# Substitutions in an antibody Fv against an Oleiphilus HPt domain-containing protein

Our target is an HPt domain-containing protein from an unclassified Oleiphilus: MSDQTSESQCIDMDKLTETFMNNMDIVKQVLSSFKGSFVTFEEEFLNAQQQGDTELMSRLAHGLKGSAGNIRASSLSAKAADLQHKIDLGEAPGLLAEEVISGLAALICEIDAVTTG

Our starting Fv has heavy (H:) and light (L:) chains, each numbered sequentially: VH: EVQLQESGPSLVKPSQTLSLTCSVTGDFRLFSVWSWIRKFPGNKLEYMGYIDNAGSTYYHPSLKSRISITRDTSKNQYYLQLNSVTTEDTATYYCARSSVDYWGQGTSVTVSS VL: DIVLTQSPATLSVTPGDSVSLSCRASQSVSDKLHWYQQKSHESPRLLIKYANTLESGIPSRFSGSGSGTDFTLSINSVETEDFGMYFCQQSDDDIITFGGGTKLEIK

Here is the predicted structure of the unmutated complex.
């Protein structure tokens, strides 16, 4: 299954490709850079939570929100925004954090498929 | 594959504390939450609360005064305590992973004199 | 609490029929509505997450639709293994809740 333009895909590839003037080499570089920045997100977030470092947890969620938006992964960006908001209210991120981490894993798999093709 | 198994007493007297254990085996993600859910006679489900791998908890407000969820990470076990039980706490109790995508087999608890 | 009202309470059908099960939320839960099946003597099984996303390993005859307050689980051509209880669950509120269930039974 490889419907890159449907709502079931993590990335709006049409919009992303248009943003970079249809230059697929640049698009692939941007996606690879995203993967490199966020492949350790789960470990970093868990460590921050275990240390009680809510400021770092908020910054991690904020970074993911912005970067996912920039690569047109709007669903994950919105979930990361919700996660940041919950953290800033002092609430336990538990279920929402797991949702974000699962969504990030799926996005990274999609990036791998696009960049190795 | 993740496997969850509930254990504990099947009969508890009113006003006592119900104590259950969830034993988890198999592979799972680094970040997970562990939930307790119960099913009443008549098939009504109630989400009771969770604990995550960092020890943060969430409890349903109707249970907050009576519930405690704890863990022993060295044993990969998660615990439910429900104080001051009444016959209305008679249910099948489940532990589950995450957004409840993996469920234990359930343990039936009757609260009766 | 967000109340989830499932209807009908019982559906009696013949294998091969197509059915729709309803879940109505007392306030919007956006797309954070999930569907579970519980067969006799089994633990609940996740079928659909986020209103319309089929969980891995679930037959394609199951589908979900809706957003906000009104959600539907559809089963095209019911099979004998599909009989049992169906529950919706919302995760939008800090207070996670389940619907009262719909029993799908053989006519």
């Amino acid at each position: 299954m490889s419907d890159q333009t449907s709502e079931s895909q993590c990335i709006d590839m049409d919009k992303l490709t248009e943003t970079f003037m249809n230059n697929m080499d640049i698009v692939k570089q941007v996606l690879s850079s995203f993967k490199g920045s966020f492949v350790t997100f789960e470990e970093e977030f868990l460590n921050a939570q275990q240390q009680g470092d809510t400021e770092l947890m908020s910054r991690l969620a904020h970074g993911l929100k912005g970067s996912a938006g920039n690569i047109r992964a709007s669903s994950l960006s919105a979930k990361a925004a919700d996660l940041q908001h919950k953290i800033d209210l002092g609430e336990a991120p538990g279920l929402l954090a797991e949702e974000v981490i699962s969504g990030l894993a799926a996005l990274i798999c999609e990036i791998d498929a696009v960049t190795t093709g | 594959e993740v496997q969850l198994q509930e254990s504990g007493p099947s009969l508890v007297k009113p006003s006592q504390t119900l104590s259950l254990t969830c034993s988890v085996t198999g592979d799972f993600r680094l970040f997970s939450v562990w939930s307790w859910i119960r099913k009443f006679p008549g098939n009504k489900l109630e989400y009771m609360g969770y604990i995550d791998n960092a020890g943060s908890t969430y409890y349903h407000p109707s249970l907050k005064s009576r519930i405690s969820i704890t863990r022993d990470t060295s044993k990969n076990q998660y615990y439910l305590q429900l104080n001051s039980v009444t016959t209305e706490d008679t249910a099948t109790y489940y532990c589950a992973r995450s957004s409840v995508d993996y469920w234990g087999q359930g343990t039936s608890v009757t609260v009766s004199s | 609490d967000i109340v989830l009202t499932q209807s009908p309470a019982t559906l009696s059908v013949t294998p091969g029929d197509s059915v729709s099960l309803s879940c109505r939320a007392s306030q919007s839960v956006s797309d954070k509505l999930h569907w579970y099946q519980q067969k006799s003597h089994e633990s609940p099984r996740l079928l659909i997450k986020y209103a319309n996303t089929l969980e891995s390993g679930i037959p394609s005859r199951f589908s979900g639709s809706g957003s906000g307050t009104d959600f539907t689980l559809s089963i095209n051509s019911v099979e004998t293994e599909d009989f049992g209880m169906y529950f919706c669950q919302q995760s939008d509120d800090d207070i996670i809740t389940f619907g009262g269930g719909t029993k799908l039974e053989i006519k």

Every structure and outcome we discuss is computed, not measured.

## H:phenylalanine 31 to tyrosine and H:asparagine 53 to valine

The complex with the mutant bearing H:phenylalanine 31 to tyrosine and H:asparagine 53 to valine is likely far tighter than the starting one. In CDR-H1, either ring lies against target Glu42, Phe45, Leu46, Gln49, Ala97, Glu98 and Ile101, but tyrosine adds a hydrogen bond to Gln49. In CDR-H2, the asparagine only grazes the target, whereas the nonpolar valine settles against its Leu46 and Gln49.

We cannot divide the credit from this comparison. Both substitutions enter the parent sequence, the best design so far, on which we build.

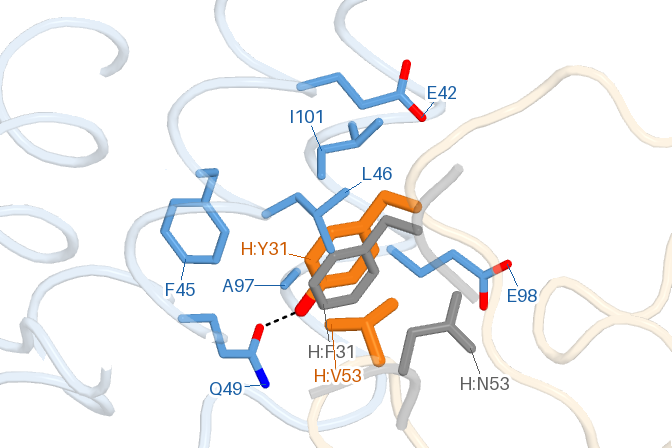
H:phenylalanine 31 to tyrosine and H:asparagine 53 to valine, with old side chains gray, new ones orange, and target residues including Leu46 and Gln49 blue. These views use one predicted model apiece and draw its polar contacts as dashes; the discussion ignores those that don't recur across predictions.

## L:lysine 32 to arginine

In our computational screen, L:lysine 32 to arginine is predicted to strengthen binding. In the parent sequence, this CDR-L1 lysine forms a salt bridge with target Glu99. Arginine reaches Asp82 as well, probably because its broad guanidinium group can span the carboxylates. Nearby, L:Tyr50 gains contact with target Lys79. We keep the arginine.

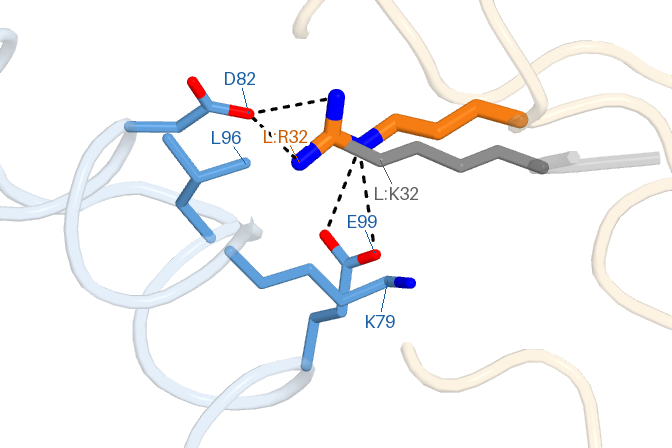
L:lysine 32 to arginine, with target Lys79, Asp82, Leu96 and Glu99.

## H:tyrosine 31 to phenylalanine

As a result of changing H:tyrosine 31 to phenylalanine, predicted affinity decreases. The ring retains most of its neighbors but loses both its hydrogen bond and its packing with target Gln49. Since H:Val53 is still present, this comparison suggests that the hydroxyl itself contributes. Tyrosine stays.

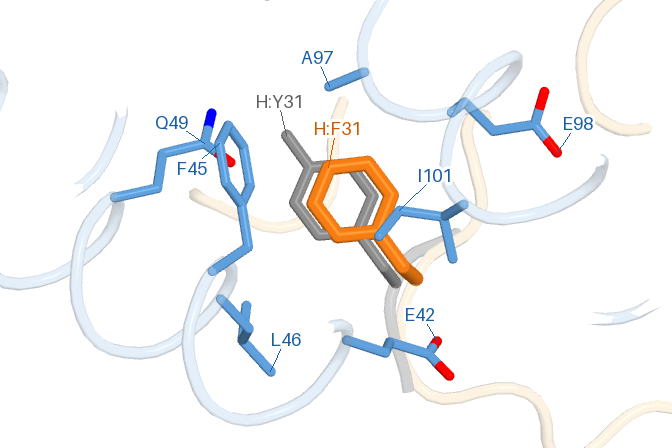
H:tyrosine 31 to phenylalanine, with target residues including Phe45, Gln49 and Ile101.

## H:tyrosine 50 to phenylalanine and H:serine 98 to glutamate

After H:tyrosine 50 to phenylalanine and H:serine 98 to glutamate, the expected affinity is far lower. In the parent sequence, the CDR-H2 tyrosine rests on target Gly94 and Leu95, and the CDR-H3 serine on target Glu98. The mutant cannot be placed reliably, so we have no new contacts to inspect. Repulsion between the glutamates is plausible, though the missing hydroxyl could also matter. We take neither substitution.

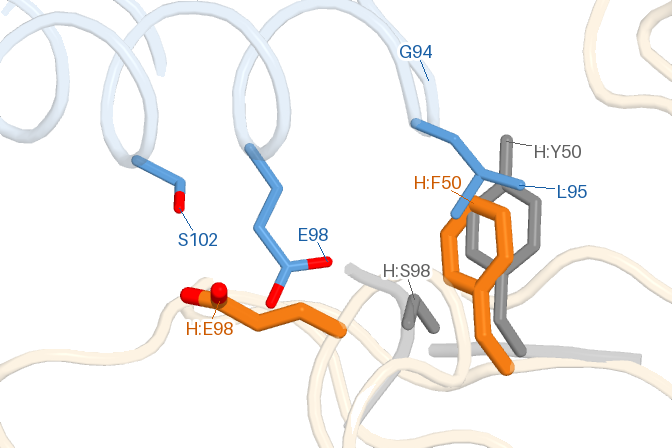
H:tyrosine 50 to phenylalanine and H:serine 98 to glutamate, overlaid on the parent pose beside target Gly94, Leu95 and Glu98.

## H:tyrosine 31 to arginine and L:arginine 32 to serine

The mutant combining H:tyrosine 31 to arginine with L:arginine 32 to serine is predicted to bind about as well as the parent sequence. The aromatic packing disappears, leaving H:Arg31 just brushing target Leu46. L:Ser32 trades the salt bridges for a hydrogen bond to target Glu99.

Why is there no penalty? The binder shifts, and H:Leu30 moves from target Glu42 and Glu43 to Leu46, Asn47 and Gln50. That may compensate, but the contacts do not fully explain it. We leave both substitutions behind.

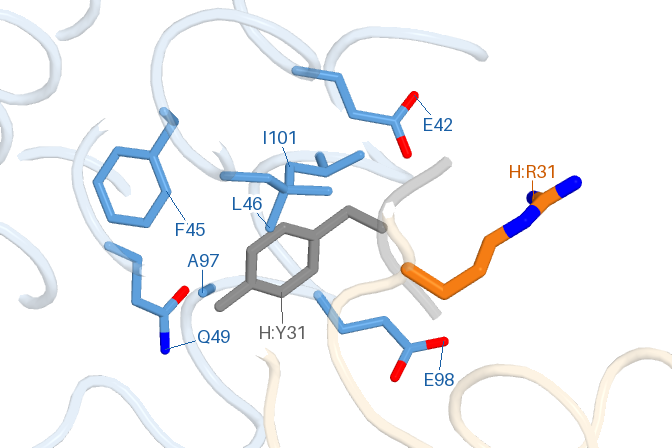
H:tyrosine 31 to arginine, with target residues including Glu42, Leu46 and Gln49.

## H:serine 99 to tyrosine and L:tyrosine 50 to glutamate

With H:serine 99 to tyrosine and L:tyrosine 50 to glutamate, the complex is likely about as tight as before. In CDR-H3, a backbone hydrogen bond to target Glu98 gives way to packing against target Glu99. In CDR-L2, the original tyrosine touches target Lys79 and Glu99, hydrogen bonding to the latter. Its replacement forms a salt bridge with Lys79 but puts negative charge near Glu99. Gains and losses may cancel, and the parent sequence stands.

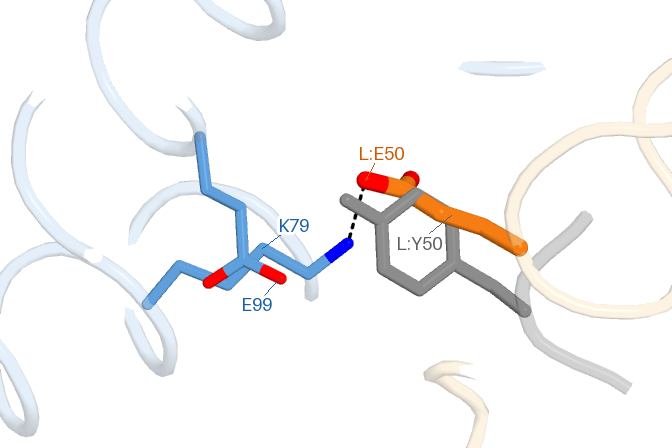
L:tyrosine 50 to glutamate, with target Lys79 and Glu99.

## L:asparagine 52 to serine

Our screen predicts that L:asparagine 52 to serine leaves binding essentially unchanged. Neither residue at this CDR-L2 position makes lasting contact with the target, which probably explains the result. We retain asparagine.

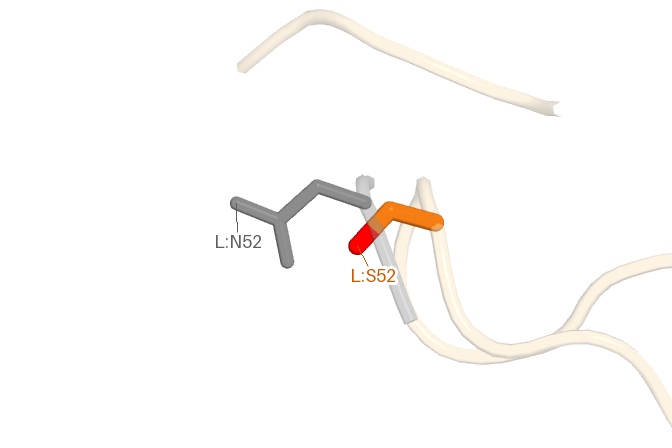
L:asparagine 52 to serine, with no target residue near enough to draw.

## H:arginine 29 to glutamine

When we change H:arginine 29 to glutamine, computed affinity holds. The CDR-H1 arginine hydrogen bonds to target Ser102, while glutamine merely skims target Glu42. H:Leu30 also loses touch with target Glu43. These contacts seem dispensable in this background, but with nothing gained, arginine remains.

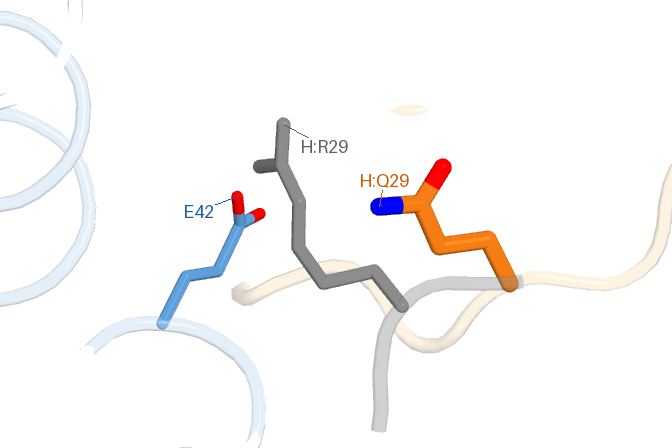
H:arginine 29 to glutamine beside target Glu42, with the parent overlaid on the new pose.

## L:tyrosine 50 to phenylalanine

After L:tyrosine 50 to phenylalanine, modelled affinity is about the same. The hydrogen bond to target Glu99 goes, but the ring still lies against that residue and target Lys79. So this hydroxyl, unlike that of H:Tyr31, appears to add little. We continue with the same parent sequence.

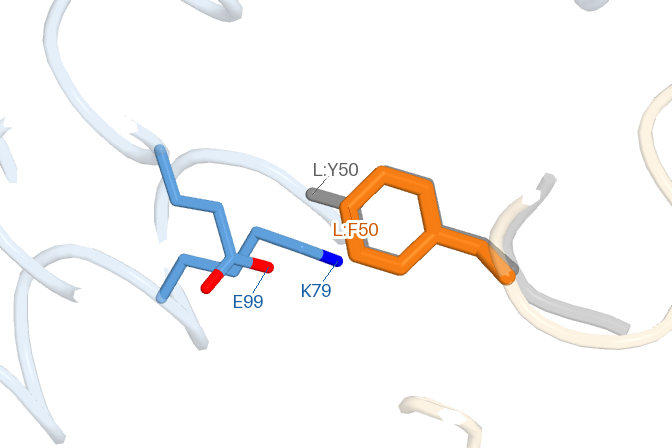
L:tyrosine 50 to phenylalanine, with target Lys79 and Glu99.

## H:arginine 97 to lysine

The H:arginine 97 to lysine mutant is expected to bind about as well as the parent sequence. This CDR-H3 arginine hardly reaches target Glu98, whereas lysine forms a salt bridge with it. Elsewhere, H:Arg29 gains packing against target Glu42, while H:Leu30 loses its packing against target Glu42 and Glu43. A new salt bridge, then, need not bring a net gain. We do not adopt it.

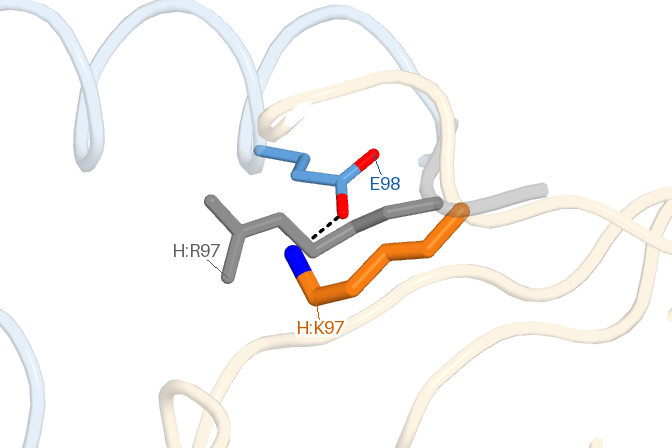
H:arginine 97 to lysine, with target Glu98.

## H:valine 33 to isoleucine

The complex with the binder bearing H:valine 33 to isoleucine is likely tighter than with the parent sequence. Both CDR-H1 residues sit against target Leu95 and Glu98, but the mutant adds a backbone hydrogen bond to Glu98. H:Arg29 now leans on target Glu42 and Ile101, and H:Ser98 on target Leu95. The slightly larger hydrophobic side chain may help seat the surrounding loops. Isoleucine joins the parent sequence.

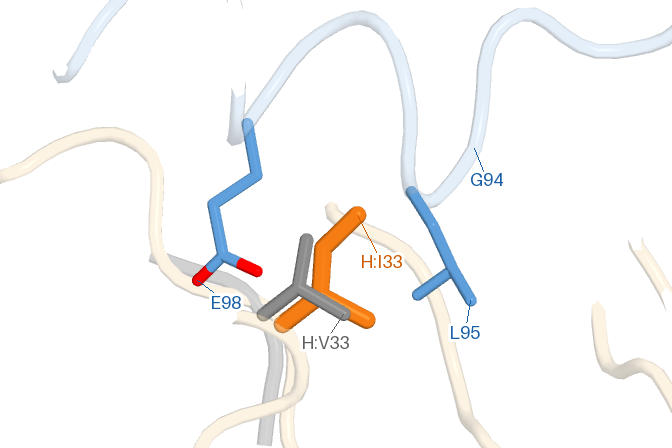
H:valine 33 to isoleucine, with target Gly94, Leu95 and Glu98.

## H:arginine 29 to lysine

In our screen, H:arginine 29 to lysine is predicted to weaken binding. Arginine now lies across target Glu42, Ile101 and Ser102, while lysine offers only a hydrogen bond to Ser102. H:Val53 and H:Ser98 also lose contacts. A hydrogen bond from H:Ser98 to target Glu98 and a salt bridge from L:Asp31 to target Lys79 appear, apparently without compensating. Positive charge alone seems insufficient here, and we keep arginine.

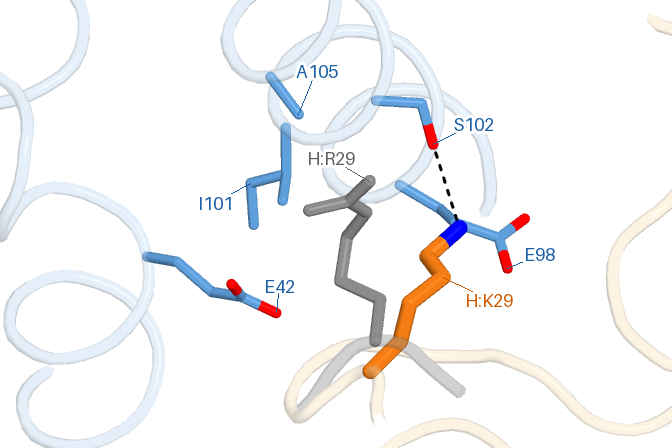
H:arginine 29 to lysine, with target residues including Glu42, Ile101 and Ser102.

## H:serine 98 to aspartate

As a result of H:serine 98 to aspartate, predicted affinity falls. Serine touches target Leu95, but the mutant docks differently, with aspartate against target His62. We can infer that a carboxylate is unwelcome near target Glu98, which also fits the earlier mutant with glutamate here. Serine stays.

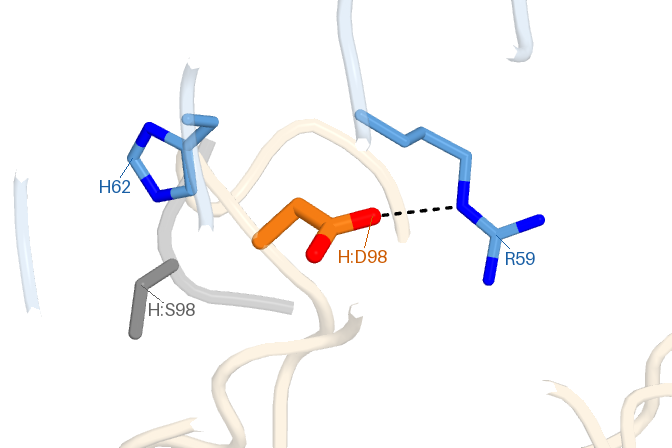
H:serine 98 to aspartate beside target Arg59 and His62, with the parent overlaid on the new pose.

## H:serine 98 to aspartate and H:valine 100 to glycine

After H:serine 98 to aspartate together with H:valine 100 to glycine, computed affinity is far lower. In the parent sequence, the serine meets target Leu95 and the valine has no stable target contact. For the mutant, no dependable pose emerges. The drop exceeds that for aspartate alone, perhaps because glycine makes CDR-H3 more flexible. We discard both.

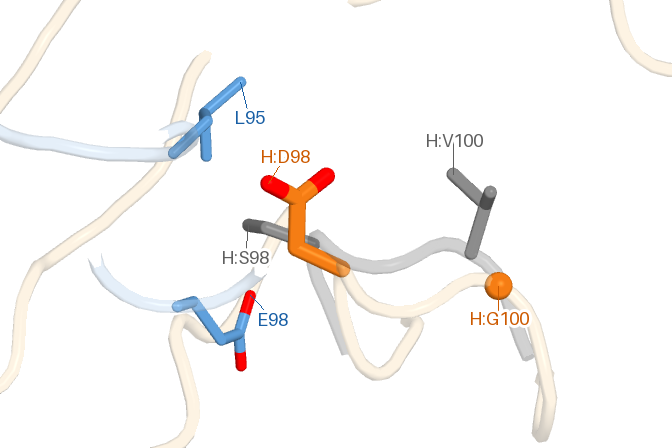
H:serine 98 to aspartate and H:valine 100 to glycine, overlaid on the parent pose beside target Leu95 and Glu98.

## L:tyrosine 50 to threonine

The L:tyrosine 50 to threonine mutant is predicted to bind less well. Threonine scarcely reaches target Lys79 and Glu99, which the ring covers, and H:Val53, H:Ala54 and H:Ser98 lose contacts too. Reach may be what matters: phenylalanine preserves the packing, and glutamate, in its double mutant, still engages Lys79. We stay with tyrosine.

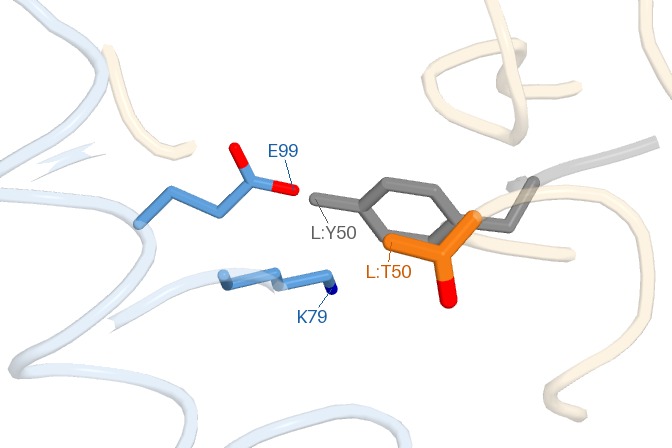
L:tyrosine 50 to threonine, with target Lys79 and Glu99.

## H:arginine 29 to leucine

The complex with the binder bearing H:arginine 29 to leucine is likely far looser than with the parent sequence. Arginine spans target Glu42, Ile101 and Ser102, but the mutant's placement is too uncertain to assign contacts. A shorter, wholly nonpolar side chain may suit this partly polar patch poorly. Polar glutamine is tolerated, though we see that only before H:Ile33 arrives. We do not keep leucine.

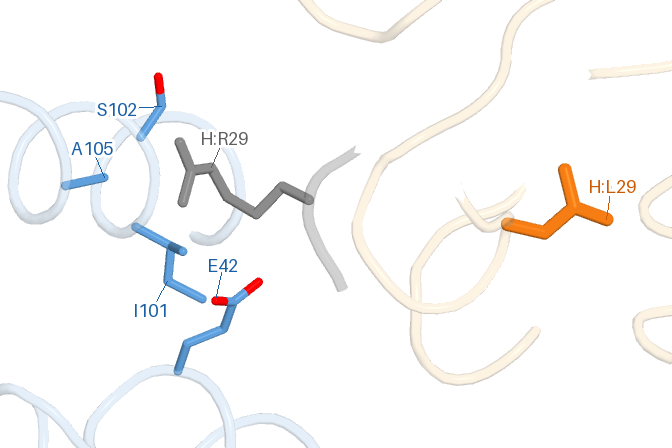
H:arginine 29 to leucine, overlaid on the parent pose beside target Glu42, Ile101, Ser102 and Ala105.

## The resulting design

Our best design carries H:Tyr31, H:Ile33, H:Val53 and L:Arg32, and is predicted to bind far better than the starting Fv: VH: EVQLQESGPSLVKPSQTLSLTCSVTGDFRLYSIWSWIRKFPGNKLEYMGYIDVAGSTYYHPSLKSRISITRDTSKNQYYLQLNSVTTEDTATYYCARSSVDYWGQGTSVTVSS VL: DIVLTQSPATLSVTPGDSVSLSCRASQSVSDRLHWYQQKSHESPRLLIKYANTLESGIPSRFSGSGSGTDFTLSINSVETEDFGMYFCQQSDDDIITFGGGTKLEIK

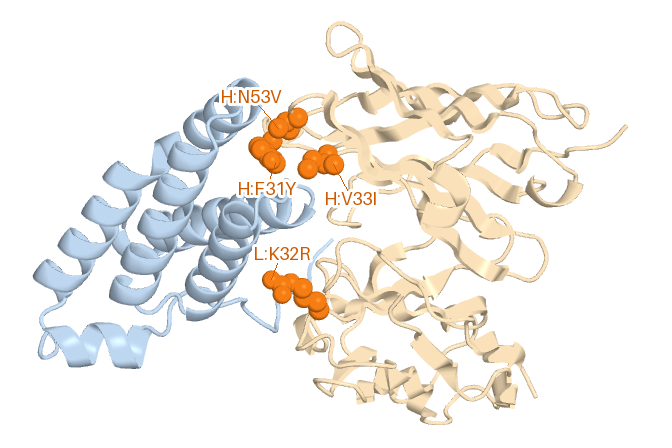
The final complex, with the target pale blue, the binder pale orange, and side chains that differ from the start as orange spheres.

So what does this target want? The predictions favor tyrosine at H:31, lying across the target helices and hydrogen bonding to their Gln49. They favor isoleucine at H:33, against target Leu95 and Glu98. Valine at H:53 fits against target Leu46 and Gln49, although we never test it alone. At H:29, arginine is preferred to lysine and especially to leucine.

On the light chain, the predictions favor arginine at L:32, bridging target Asp82 and Glu99, and an aromatic ring at L:50, with or without a hydroxyl, against target Lys79 and Glu99. They argue against shortening that ring to threonine, against an acidic residue at H:98 and, less certainly, against glycine at H:100.